Shaping a minibinder against ribonuclease VapC

A phenylalanine on a helix, with an alanine and a leucine close by, marked this site on ribonuclease VapC from a Chloroflexota bacterium. Charged side chains surrounded that nonpolar patch. All structures and binding effects described here were computed, and none is an experimental result.

Target sequence: MILLDTDVVVDCLRGLPAADVWLRESADQMFAIPGIVAMELIVGCRDKADLQRTQAFISLFDVIWPEAPEIKRAFDLLVAYRLQFGVSIPDCIVAAIALERGMTLYTFNLKHYRMFPGLEVREPYTRARVPEK

Starting binder, 93 residues: DKELKEFREFLKELEEDILEFAKTPENKKALYILFLSYRLINKIFKVVYDPSISKEELKKYKEEEGEKIKKMAEILEKLKEGKDPEEFKGLVV

The predicted pose of the binder on its target:
């Protein structure tokens, strides 16, 4: 079961060729997005039409809203790694969901997640350019 | 313009069908397996929800993607009938 970070979901929305290939190669997997990633997509909306479209698109995914144990685990991760690595609250929540549910996280921000013990994190494909605006 | 009006109505009906189909986790999984091109779905939603799209933009969209959208709609109908999503894996991009 696969957990998608914001940057991967955005590539899918834009139809980046490498993302399309990866989706076809991974189509036997279950995909989910963290609720905080869904929130980030909403924050990026410019107008009502964009908001309606983005909400409709999000509804096509399984959205994982964290449970209390996952939030508590995210707090423990923050305590353990904040001072040495500068981990953010959103990244700790995403990591805690993946750890609590045994999911592999797909992201291009590997450096944000490599400090979390037991977390499986991978890049889905090689990104040929700097992330889009 | 009858053709563009019909195409816009078709997209609206397809949008409703996609959203209704996707209400269950099993059907969401079918969309993942099917790989119905989230780019294509996202663009359909853009056309349906944005009234400012010009006739020229809609005509170009119909010319460029109309056949892919039609195939996707046909596959969606077969999924609603209970066909195995694996039969259609990778057919529409």

Each candidate carried one or more swaps in the binder and was compared with the reference, the best design up to that point.

The first candidate, F35Y, scored below the reference in the prediction. F35, in the binder's second helix, had rested against target R24. Tyrosine added only a hydroxyl, yet no reliable pose emerged, and the contacts did not explain why.

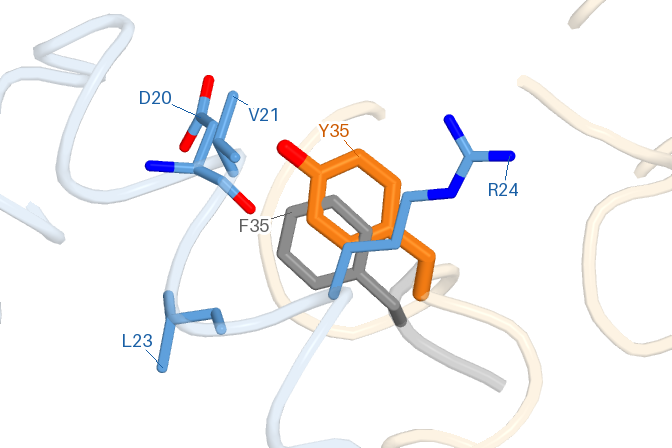
F35Y near target D20, L23 and R24, with the old side chain gray, the new one orange and target residues blue. Throughout, dashed lines are the polar contacts of just the one model drawn; the text follows the consensus of the predictions, so the two can differ.

K89W was predicted to be harmful. The binder's loop lysine had only grazed target R24 and D28, whereas tryptophan lay against R24 and A27. Meanwhile binder Y38 lost touch with target L60, so a peripheral gain may have come at the expense of central packing.

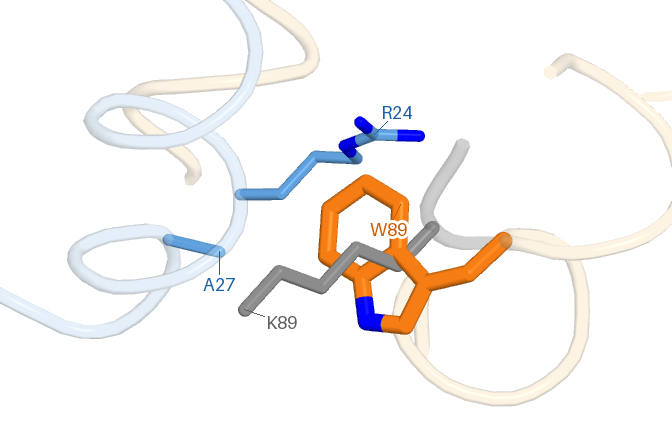
K89W beside target R24 and A27, with the old binder laid onto the new pose.

With D50S, predicted affinity was lower. The aspartate, in a binder loop, had touched target A49, and the shorter serine found no steady partner. Even this edge contact may have been useful.

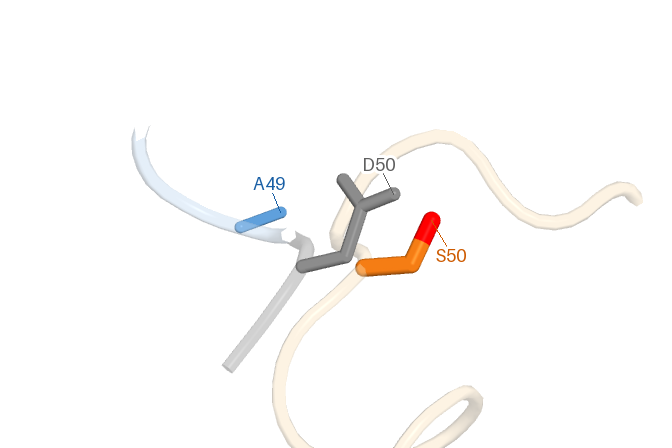
D50S beside target A49.

K28R came out far behind in the prediction. This lysine in the binder's second helix had lain against target L60 and F61, and the variant had no dependable pose. Arginine preserves the charge, so its broad, flat tip may have been the difficulty.

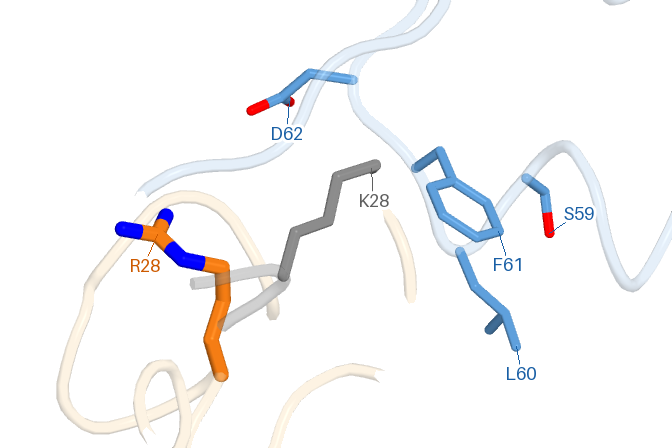
K28R near target L60, F61 and D62, laid onto the earlier design's pose.

K28N/F35D/Y38W/K46W was predicted to be very damaging. Besides altering binder K28 and F35, it replaced K46, which had met target R53, and enlarged Y38, a loop residue touching target L23, F57, L60 and F61. No trustworthy pose remained, and no single swap could be blamed.

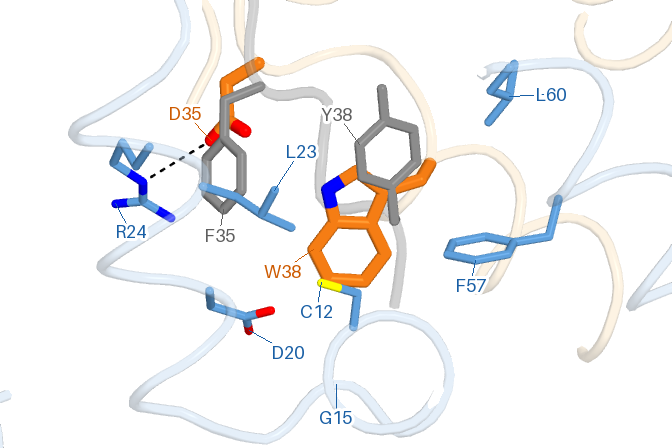
Y38W and F35D near target D20, L23, R24, F57 and L60.

For L19G, predicted affinity was much lower. The leucine in the binder's first helix had covered target A56, and the variant could not be placed with confidence. Glycine removes the side chain and favors helices poorly, so both packing and fold may have suffered.

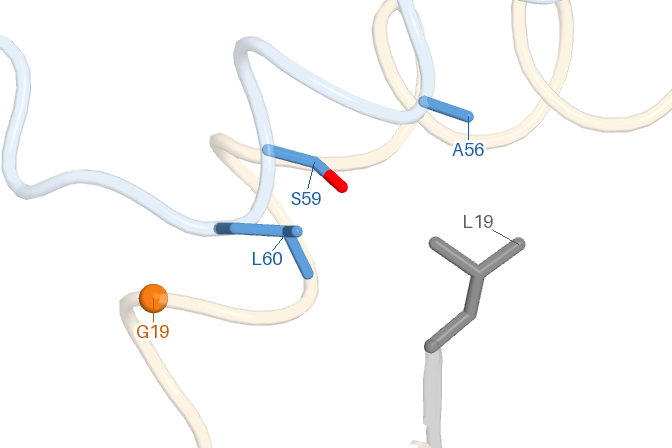
L19G near target A56, S59 and L60, laid onto the earlier design's pose.

R39T scored below the reference in the prediction. In the binder's third helix, arginine had contacted target R14 and G15. Threonine kept G15, lost R14 and hydrogen-bonded to target D20. A new hydrogen bond did not guarantee a better design.

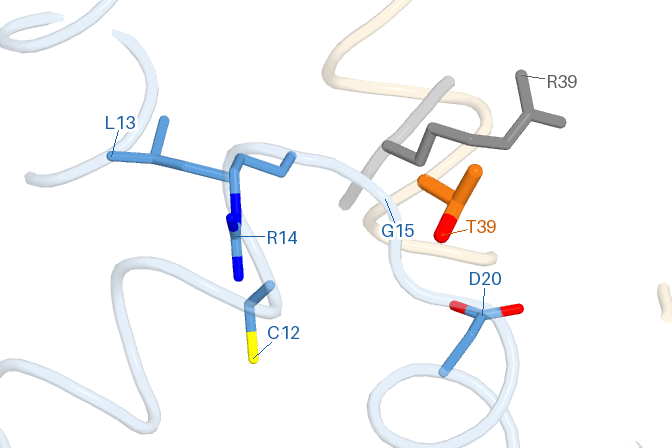
R39T near target R14, G15 and D20.

Y32R/R39N came out ahead in the prediction and became the reference. Y32, in the binder's second helix, had touched target F31 and hydrogen-bonded to its backbone. Arginine kept the packing, reached target A27 and bonded to the backbone of Q29 instead. Binder N39 bonded to the backbone of target G15 and touched D20. Elsewhere, binder K29 gained a backbone bond to target D28 and binder P25 met target D62, while binder N42 left target L13. Polar side chains plausibly suited these exposed backbone groups, though the pair shared the credit.

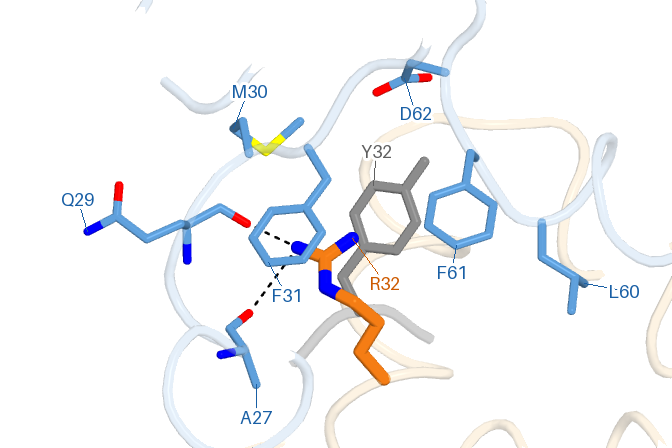
Y32R near target A27, Q29, M30 and F31.

P25S/F45L was predicted to be very harmful. P25, in the binder's second helix, had touched target D62, and F45, in the third, had covered target A56 and L60. No reliable pose was found. Leucine may have been too small to replace the ring, but this candidate alone could not separate the swaps.

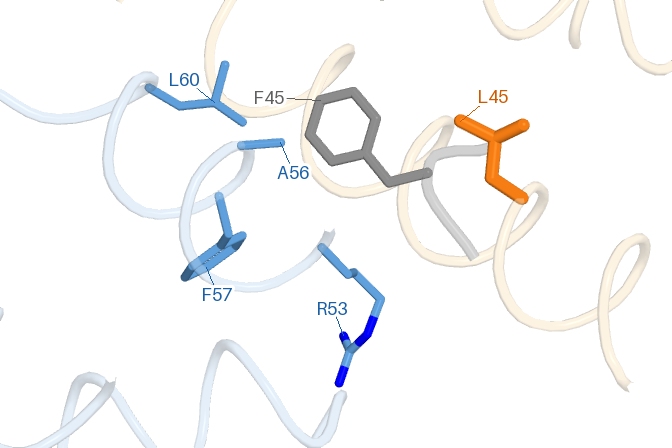
F45L near target R53, A56, F57 and L60, laid onto the earlier design's pose.

P25S by itself lowered predicted affinity. Serine did not hold target D62, and binder K28 lost target L60, F61 and a backbone bond to S59, although binder F35 moved onto target L23, L60 and F61. The drop was smaller than the preceding one, suggesting that F45L had added harm of its own.

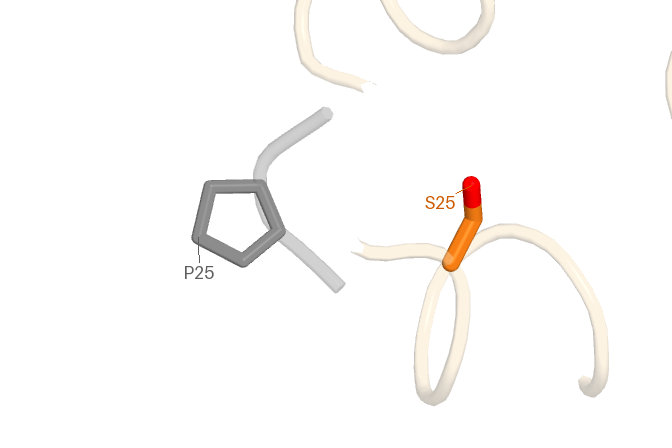
P25S, with the old binder laid onto the new pose and no target residue close enough to draw.

Y38H/N42W/F45K/Y49S fell far behind in the prediction and lacked a credible pose. It altered binder Y38 along with a stripe of the third helix, where N42 had met target F57, F45 had covered A56 and L60, and Y49 had lain across Q52, R53 and A56. Making the aromatic positions smaller or charged probably spoiled the fit to the nonpolar patch, though the bulky tryptophan could also have contributed.

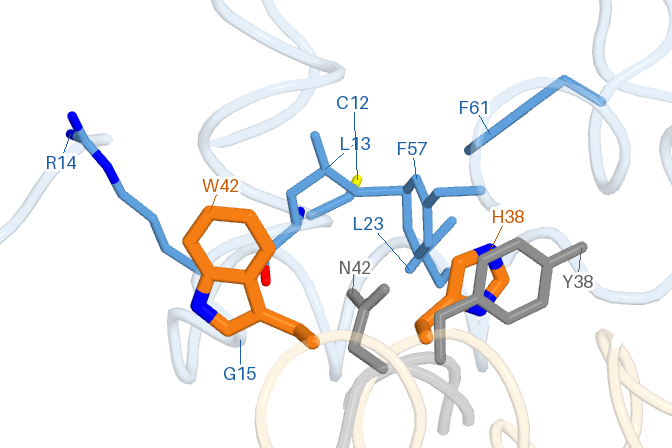
Y38H and N42W near target L13, L23, F57 and F61.

L36G was predicted to be advantageous and was carried forward. This binder loop residue had bonded to target R24 through its backbone, whereas glycine only brushed D20, L23 and R24. Binder S37 gained target D20, but binder Y38 lost D20 and L23, and binder K28 lost its bond to target S59. The contacts did not readily explain the gain, although glycine may have let the loop relax.

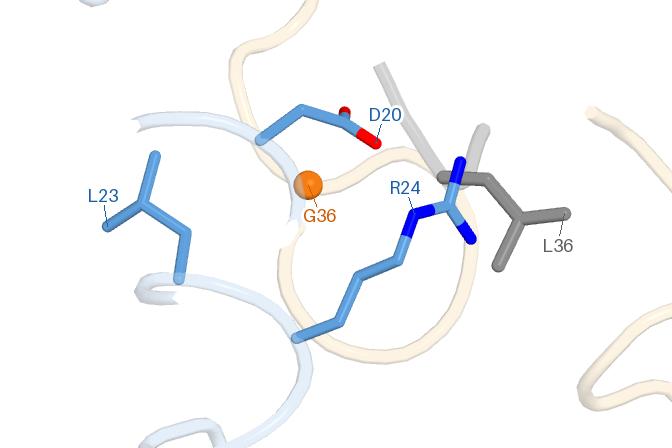
L36G near target D20, L23 and R24, with the old binder laid onto the new pose.

Y38R scored far below the reference in the prediction. The binder's tyrosine had spanned target F57, L60 and F61. Arginine touched L60 and bonded to its backbone but left both phenylalanines. A flexible, charged chain was apparently a poor substitute for a ring among these nonpolar residues.

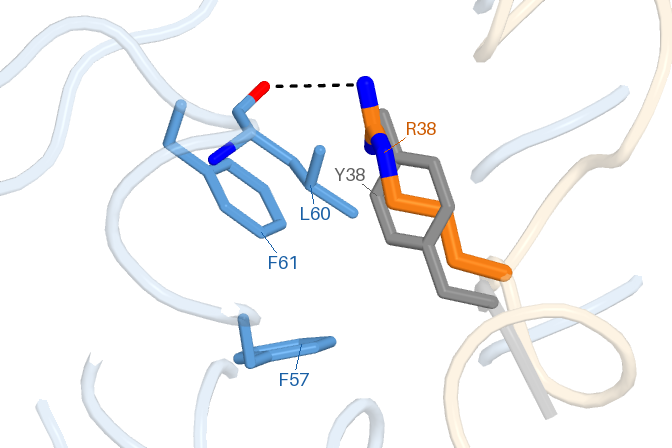
Y38R beside target F57, L60 and F61.

N39R was predicted to be harmless, leaving the reference in place. Asparagine had touched target G15, while the restored arginine merely skimmed G15 and D20, and binder K46 lost target R53. This hinted that Y32R had driven the earlier paired gain, although the binder had changed in between.

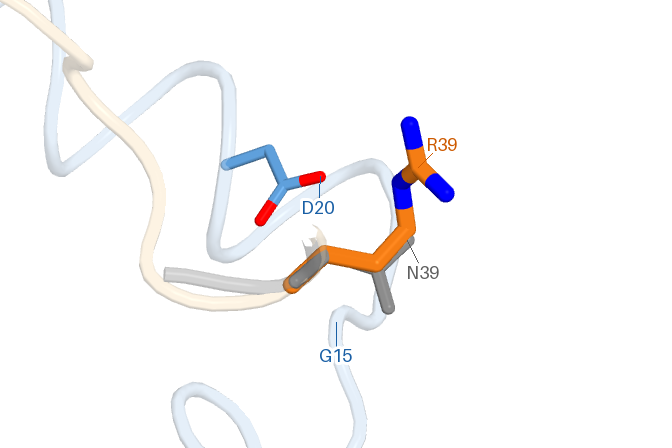
N39R near target G15 and D20.

With P25S/L34A/K46L/K62E, predicted affinity was higher, and the candidate became the reference. Binder P25 had by now been only grazing target D62, but serine hydrogen-bonded to it, and binder K28 gained a salt bridge to the same aspartate. L34A, in the binder's second helix, lost a backbone bond to target R24. Binder L46 kept the lysine's contact with target R53, possibly avoiding repulsion between like charges. Binder position 62, in the fourth helix, had no steady contact before or after. No swap was isolated here, and the earlier cost of P25S suggested that its effect depended on its surroundings.

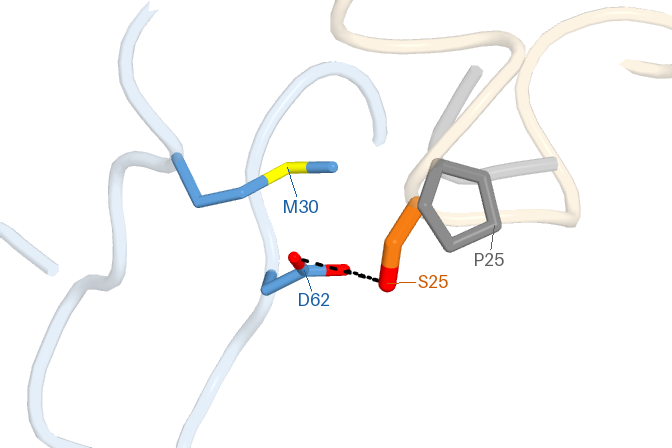
P25S near target M30 and D62.

I18L was predicted to be severely damaging. The isoleucine in the binder's first helix had scarcely reached target L60, yet the variant had no dependable pose. So slight a contact did not explain the loss, and the altered branching may have disturbed the binder's own packing.

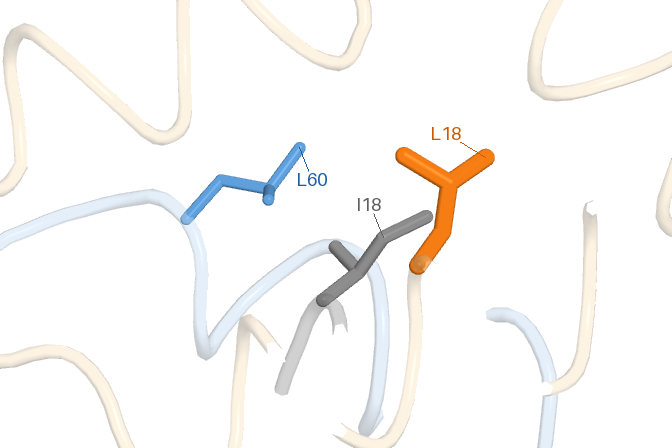
I18L near target L60.

The best design overall carried P25S/Y32R/L34A/L36G/R39N/K46L/K62E. It scored far above the start in the prediction, with a confidently modelled interface.

Final binder: DKELKEFREFLKELEEDILEFAKTSENKKALRIAFGSYNLINKIFLVVYDPSISKEELKKYEEEEGEKIKKMAEILEKLKEGKDPEEFKGLVV

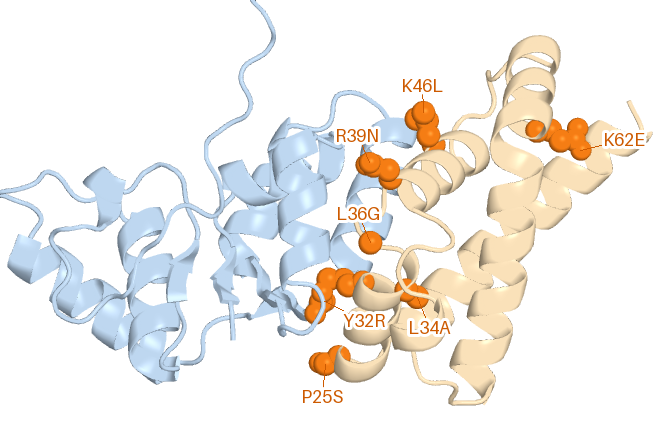
The final complex, with the target pale blue, the binder pale orange and side chains that differ from the start as orange spheres.

The predictions favored aromatic cover for the target's nonpolar patch: binder Y38 on target F57, L60 and F61, with binder F45 and Y49 along the helix bearing target R53 and A56. They also favored keeping binder L19 against target A56, and binder K28 lying across target L60 and F61 with its charge at D62. Around that center, the preferred design used polar partners: binder S25 for target D62, binder K29 and R32 for the backbone of target D28 and Q29, and binder N39, where arginine was also tolerated, for target D20. Glycine suited binder loop position 36. The predictions argued against replacing the central rings with smaller or charged side chains, trading central packing for edge contacts, and assuming that conservative swaps such as I18L, K28R or F35Y would be safe.